# Fitting a nanobody to SdhE

A threonine at the end of a helix stands out on this face of the FAD assembly factor SdhE from Phyllobacteriaceae. The starting nanobody surrounds it with nonpolar side chains and makes a hydrogen bond to its backbone. Every structure and binding outcome here is a computational prediction, and nothing has been measured experimentally.

Target sequence: MTGTTRSSHDLDPRRRRALVRSWRRGTREMDLVLGGFADAEIDRLSEDELAQYEALLEVPDTQLFKWVTGEATVEPLHDTPLFARILATRAN

Starting nanobody: QVQLQESGGGLVQPGGSLRLSCAASGRTSDLVNDSWFRQAPGKEREFVAVAIHALNIEFYADSVQGRFTVSRDDAKNTVYLQMNSLKPEDTAVYYCAIKGFGANKGSKAYWGQGTQVTVSS

Modelled complex:
């Protein structure tokens, strides 16, 4: 287990950009949800998962929060195992 | 199928407290968020609180921040909303909702039937 370093310099540019976008959402709630996930998981996403995540980052925070709370049904494109993982288990 | 039953509502004086319960049946080990909403007469349903259990994070509407607390008892499959320092503006039907995956295909939320909270002198 390496888990001791928090450097992002070993991330490729695509993953680095996604990490920044995860923390720059414009709402505290979505920063915590997405930023926390990205900090833990961005280096472990497969290419398909990363594409799904990048698409999710395009969704406005107001809509994402409605999906998180259950107020609105998740659109099929984003109703994926990745979305469930964001809300399910912290990566340690 | 997940089924939800709210309880704990009632009539209370301003400044008082109530604890709402939401008993869930059919919940699996699937990861879920537990939410509370409320709807006052003549108004649209509004968000009150959500617990994101995997992240150990709770979010609250600004109007209830510092007064309401959401919690969960896993052994009883029950979610609670502790409401302190109640105000007449808190009068509403309160609904719990659980968003889950697994036993019900897709990302549907499940809703209880609601419990009335009335804050009046």
């Amino acid at each position: 287990m390496t888990g001791t370093t928090r450097s992002s310099h070993d991330l490729d540019p695509r993953r680095r950009r996604a990490l920044v976008r995860s923390w720059r959402r414009g709402t505290r709630e979505m920063d915590l949800v997405l930023g926390g996930f990205a900090d833990a998981e961005i280096d472990r996403l497969s290419e398909d998962e990363l594409a799904q995540y990048e698409a999710l980052l395009e969704v406005p925070d107001t809509q994402l929060f409605k999906w998180v709370t259950g107020e609105a049904t998740v659109e099929p494109l984003h109703d994926t195992p990745l979305f469930a993982r964001i809300l399910a288990t912290r990566a340690n | 199928q997940v089924q939800l039953q709210e309880s704990g509502g009632g009539l209370v004086q301003p400044g008082g407290s109530l604890r709402l319960s939401c008993a869930a049946s059919g919940r699996t080990s699937d990861l879920v968020n537990d939410s509370w909403f409320r709807q006052a007469p003549g108004k649209e349903r509004e968000f009150v609180a959500v617990a994101i259990h995997a992240l150990n994070i709770e979010f609250y509407a600004d109007s209830v921040q510092g007064r309401f607390t959401v919690s969960r008892d896993d052994a009883k499959n029950t979610v609670y909303l502790q409401m302190n320092s109640l105000k007449p503006e808190d009068t509403a039907v309160y609904y719990c909702a659980i968003k889950g995956f697994g036993a019900n295909k897709g990302s549907k939320a499940y809703w209880g039937q609601g419990t009335q909270v009335t804050v009046s002198s």

Numbering runs sequentially along each chain, without an antibody scheme, which makes that threonine target T69. Each step mutates the parent sequence, meaning the best binder so far.

## 1. A54V

What happens when A54V enlarges an alanine in CDR2?

Predicted binding is much weaker, so the parent sequence stays. Binder A54 rests against target A88, but with valine the nanobody cannot be placed reliably on the target. Valine branches right beside the backbone and may crowd this spot, though there is no dependable structure to confirm it.

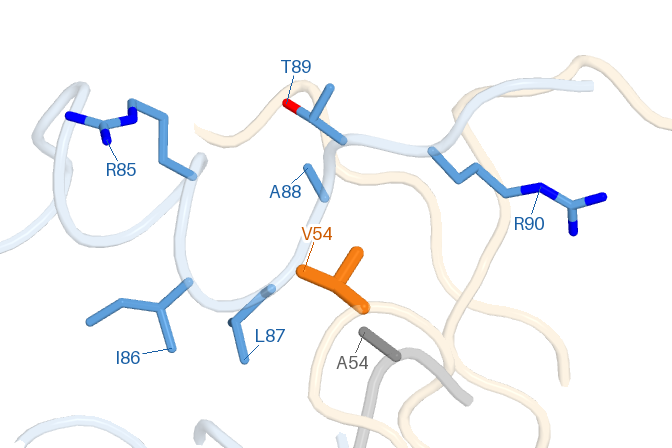
A54V near target L87, A88 and T89, with the old side chain in gray, the new one in orange and target residues in blue. Only one of the repeated predictions is pictured each time, with dashes for its possible hydrogen bonds; only those that persist from model to model count as bonds in the text.

## 2. G106L

How does the binder fare with G106L in CDR3?

Predicted affinity is higher, and the mutation is carried forward. Glycine only grazes target D79, whereas leucine lies against target F83, A84 and L87. Binder S107 loses its backbone hydrogen bond to target D79, but covering this nonpolar helix surface probably more than repays the loss.

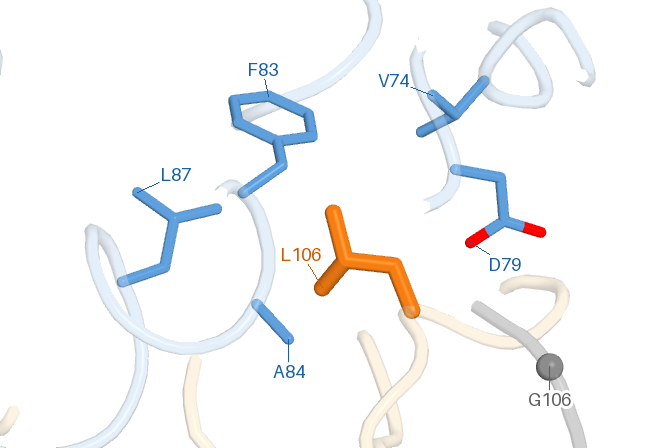
G106L with target D79, F83, A84 and L87, the old binder superimposed on the new pose.

## 3. I52D

What follows when I52D puts an acid in CDR2?

The result is a large predicted loss, and isoleucine is kept. Binder I52 sits against target V68, while the aspartate variant yields no trustworthy complex. A likely reason is that a carboxylate pays heavily to shed water and gets little back from a valine side chain.

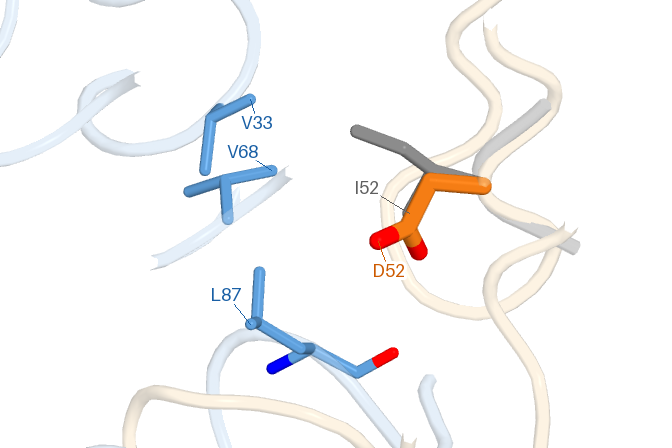
I52D overlaid on the earlier design's pose, with target V33, V68 and L87.

## 4. N33T

Does N33T, an exchange of polar residues in CDR1, make a difference?

It is expected to help, and it enters the parent sequence. Both residues form a hydrogen bond to the backbone of target V68, so that bond does not explain the gain. Binder V50 newly reaches target F65, which suggests that threonine may subtly change how the nanobody sits.

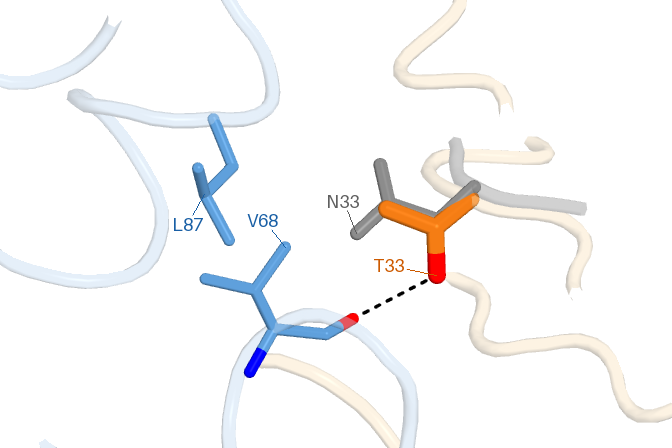
N33T beside target V68 and L87.

## 5. V32Y + F59R + A109L

What does V32Y + F59R + A109L do, with a mutation in each CDR?

The combination is predicted to be very damaging and is dropped. Binder F59 spans target E29, L32, V33 and F65, of which arginine retains only F65. Tyrosine at 32 keeps the contacts with target L87 and A88, and leucine at 109 keeps target G70.

Binder T33 also loses its hydrogen bond, and binder S35 and F37 no longer press against target T69. New contacts, such as binder A54 with target R90, apparently fail to compensate. Losing the ring at 59 is a plausible cause, but no mutation is isolated.

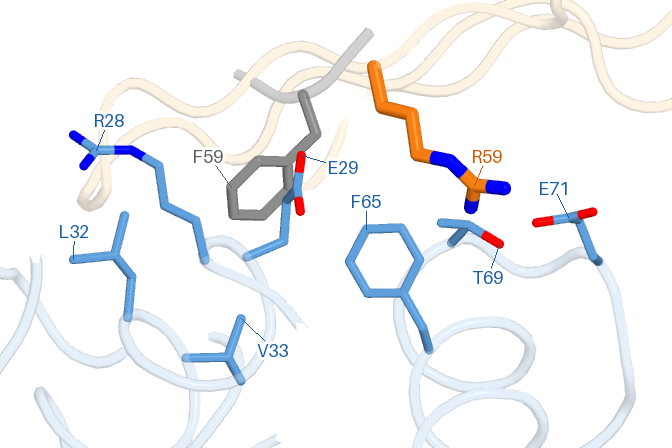
F59R with target E29, L32, V33 and F65.

## 6. S35N

What comes of lengthening a polar CDR1 side chain with S35N?

Predicted affinity is far lower, so serine remains. Binder S35 nestles against target T69 and bonds to its backbone, whereas asparagine merely brushes target V68 and T69. Binder F37, K105 and L106 also lose packing against target T69, D79 and F83, respectively. The longer amide probably does not fit where the hydroxyl does, disturbing contacts as far away as CDR3.

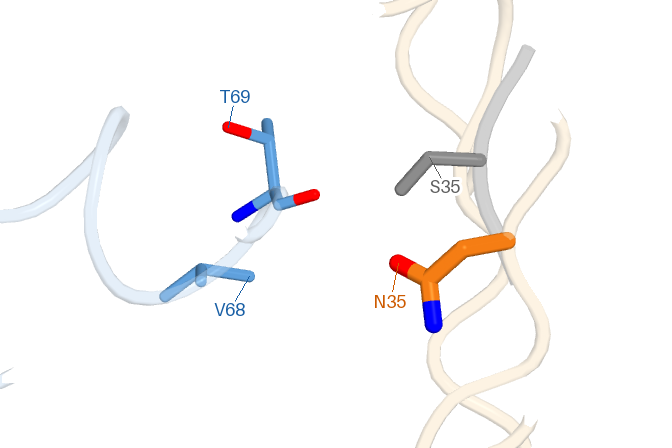
S35N next to target V68 and T69.

## 7. I57L + K99V

How does I57L + K99V, in CDR2 and CDR3, compare with the parent sequence?

It brings a predicted gain, and both mutations are kept. Isoleucine at 57 scarcely reaches target L32, while leucine settles against target L32 and V33. At 99, lysine's contact with target G70 gives way to glancing contacts with target V68, T69 and G70. Binder T33 now also leans on target V68.

Leucine's more distant branch may suit the nonpolar helix, and removing lysine may avoid partly burying a charge. Their contributions cannot be separated.

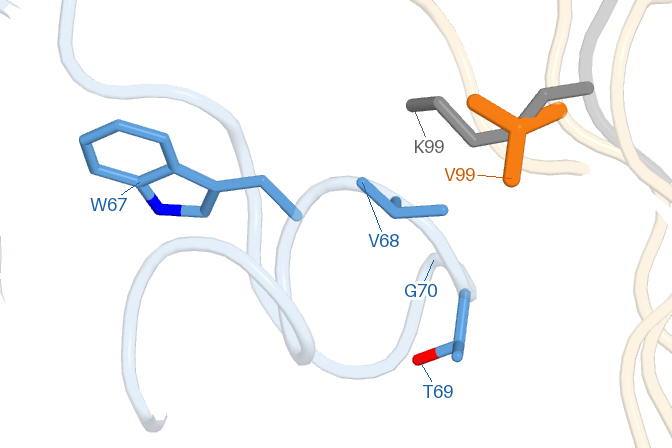
K99V with target W67, V68, T69 and G70.

## 8. L55M + F59V + V99I

All the residues exchanged in L55M + F59V + V99I are nonpolar, so what effect do their shapes have?

Predicted binding is far weaker, and none is carried forward. In CDR2, methionine at 55 keeps target V33 but loses L87, and valine at 59 keeps target E29 and F65 but loses L32 and V33. Binder L57 also slips off target V33. In CDR3, isoleucine fits more closely against target T69 and G70.

Thinner CDR2 coverage seems the likeliest explanation, although the loss belongs to the whole set.

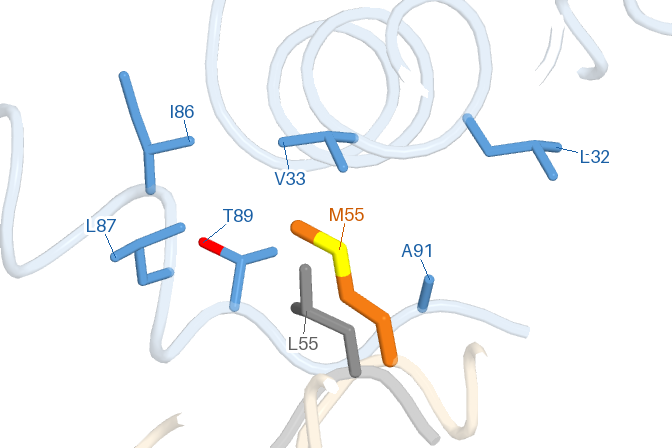
L55M among target L32, V33, I86 and L87.

## 9. F101Y

What is the effect of adding a hydroxyl in CDR3 through F101Y?

It is predicted to be tolerated, with no clear advantage, so the parent sequence is unchanged. Phenylalanine touches target F83, A84 and L87, while tyrosine holds only A84. Since shedding those contacts costs so little, the ring at 101 may be a minor contributor.

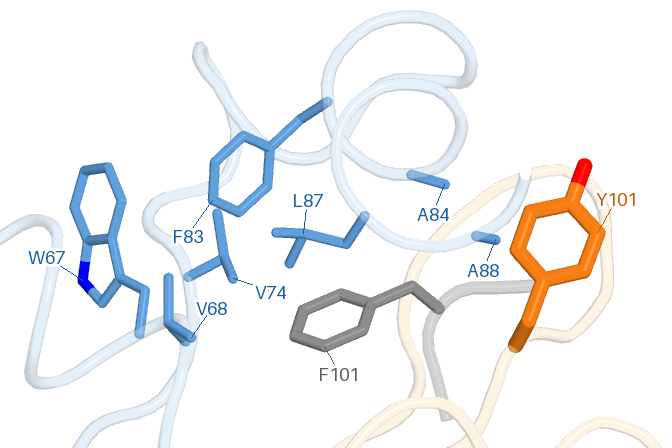
F101Y with target F83, A84 and L87.

## 10. G102S + A103P

What happens when G102S + A103P restricts the CDR3 backbone?

Predicted affinity is about the same, and the pair is not adopted. Serine, like glycine, only skims target A84. Proline turns a marginal contact with target P81 into a closer one, while binder F59 loses target V33. These changes may offset each other, or both may simply matter little.

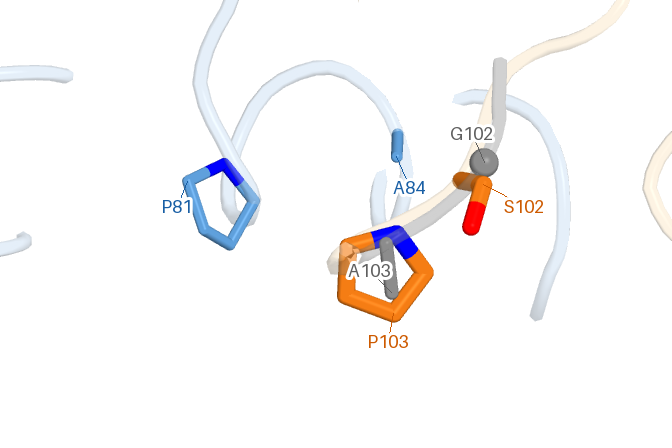
G102S + A103P near target P81 and A84.

## 11. L55R + F101N + A103N

How does the binder respond when L55R + F101N + A103N makes CDR2 and CDR3 more polar?

Predicted binding is stronger, and this becomes the parent sequence. Arginine preserves leucine's contacts with target V33 and L87, adds target F37, and forms hydrogen bonds to the backbone of target L32, V33, I86 and T89. Its long nonpolar stem can stand in for leucine while its tip donates to carbonyl oxygens.

Asparagine at 101 gives up the ring's packing and only grazes target A84 and A88, and asparagine at 103 has no lasting partner. Binder K105 gains target P81, and binder L106 regains target L87. The arginine network is the most persuasive explanation, but this step does not isolate it.

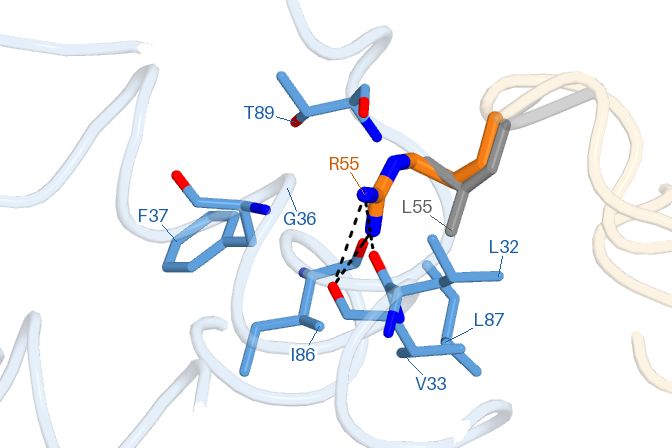
L55R among target L32, V33, F37, I86, L87 and T89.

## 12. A54L + F59Y + N104V

Where does A54L + F59Y + N104V, again in CDR2 and CDR3, leave the design?

It is expected to hurt considerably and is discarded. Leucine at 54 still meets target A88, and valine at 104 still meets target P81. Tyrosine at 59 adds a hydrogen bond to the backbone of target E29 but loses target V33, and binder R55 loses target F37.

These modest changes do not fully explain so large a loss. Extra bulk at 54 may disturb the neighboring arginine, which would agree with the crowding suspected for A54V.

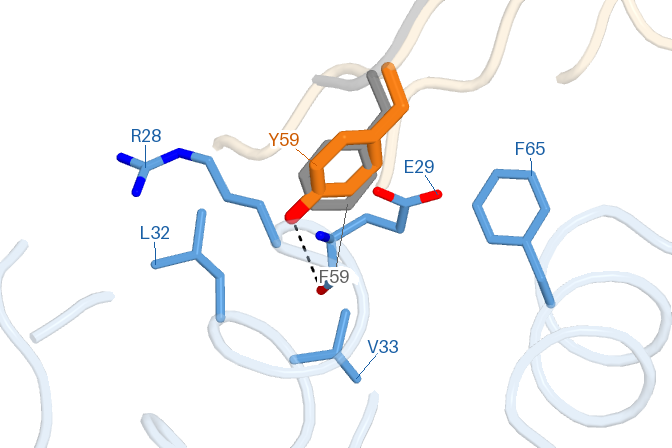
F59Y with target E29, L32, V33 and F65.

## 13. R55D + L57F + A109W

What results from R55D + L57F + A109W, which reverses a charge and introduces aromatic rings?

Predicted affinity is much lower, and the parent sequence stands. No reliable arrangement emerges to compare with the old contacts of binder R55, of binder L57 with target L32 and V33, or of binder A109 with target G70. Aspartate cannot donate arginine's hydrogen bonds, and the rings may be too large. Any of these could contribute.

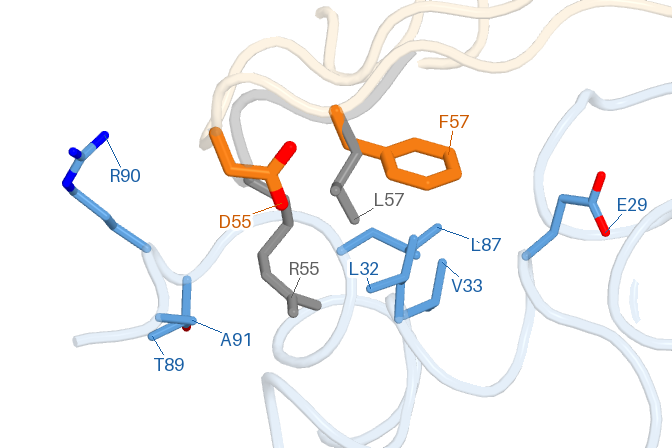
R55D + L57F overlaid on the earlier design's pose, with target L32, V33, L87 and T89.

## 14. R55Y

What does R55Y do by itself in CDR2?

Predicted binding is weaker, so arginine stays. Tyrosine keeps hydrogen bonds to the backbone of target V33 and I86 and lies against target V33, I86 and L87. However, the bonds to target L32 and T89 disappear, as does the contact with target F37. Binder I52 also loses target L87, and binder L57 and F59 lose target V33.

A hydroxyl apparently replaces only part of arginine's broad donor group. This single mutation supports a specific role for R55.

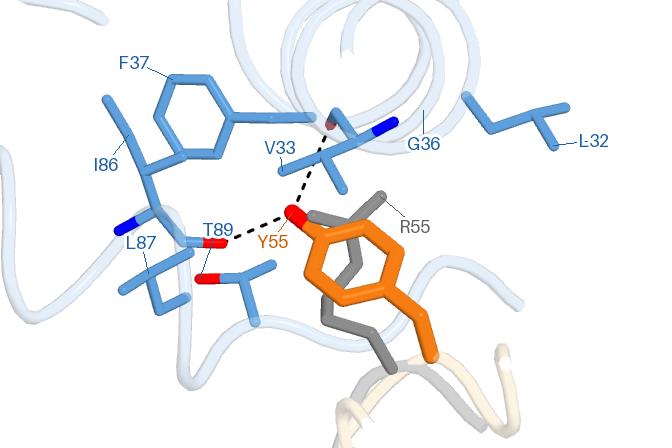
R55Y among target L32, V33, F37, I86, L87 and T89.

## 15. S35F + N101D + N104Y

How does S35F + N101D + N104Y, in CDR1 and CDR3, turn out?

There is a large predicted loss, and the set is left behind. In the parent sequence, binder S35 bonds to the backbone of target T69, binder N101 lightly meets target A84 and A88, and binder N104 rests on target P81. The variant's placement is too uncertain to assign contacts. Given S35N, a bulky ring at 35 is the leading suspect, though the CDR3 mutations may share the blame.

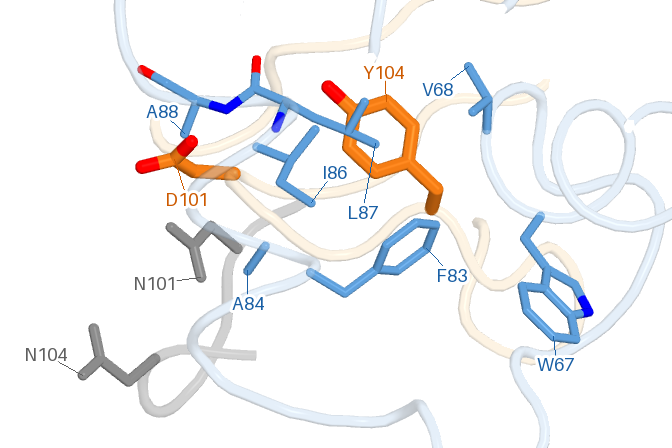
N101D + N104Y overlaid on the earlier design's pose, with target F83, A84, L87 and A88.

## 16. T33G + S35V + R55Y

What is the outcome of T33G + S35V + R55Y across CDR1 and CDR2?

It is predicted to be severely damaging, and the parent sequence is retained. Each replaced residue makes hydrogen bonds to the target backbone, and the variant has no dependable bound structure. Glycine and valine lack the hydroxyls that threonine and serine present near target V68 and T69. Because R55Y alone causes a smaller loss, the CDR1 mutations probably add to the damage.

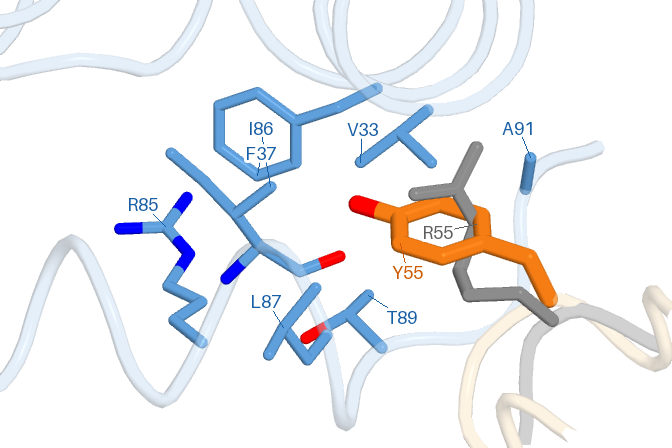
R55Y overlaid on the earlier design's pose, with target V33, F37, I86, L87 and T89.

## The resulting design

The best design carries N33T + L55R + I57L + K99V + F101N + A103N + G106L. Its predicted binding is much stronger than that of the starting nanobody, and its interface is modelled with confidence.

Final sequence: QVQLQESGGGLVQPGGSLRLSCAASGRTSDLVTDSWFRQAPGKEREFVAVAIHARNLEFYADSVQGRFTVSRDDAKNTVYLQMNSLKPEDTAVYYCAIVGNGNNKLSKAYWGQGTQVTVSS

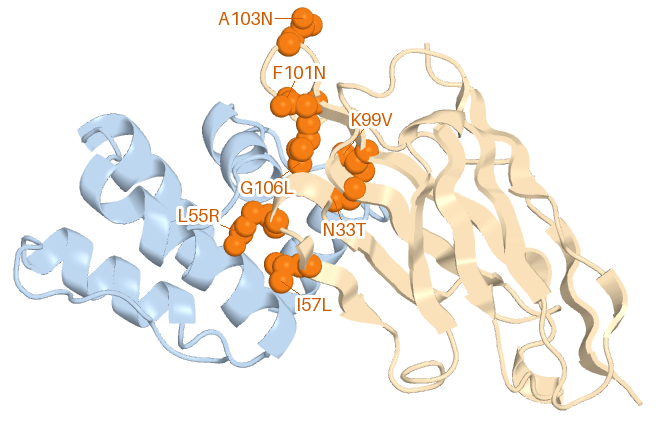
The whole final complex, with the target in pale blue, the binder in pale orange and side chains that differ from the start as orange spheres.

## What this target wants from a binder

Around target V68 and T69, the predictions favor small hydroxyl residues that bond to the backbone: threonine at binder 33 and serine at 35. Binder F37, F47, V50 and I52 supply the nonpolar surroundings.

In CDR2, they favor arginine at 55, bridging the backbone of target L32 and V33 to that of I86 and T89. Alongside it they prefer alanine at 54, leucine at 57 and phenylalanine at 59, although the evidence for the last two comes from combined mutations. In CDR3, they favor leucine at 106 over target F83, A84 and L87, while binder positions 101 to 103 accept several substitutions.

The predictions argue against larger side chains at binder 35 or 54, an acid at 52, and replacing R55 or, less certainly, F59.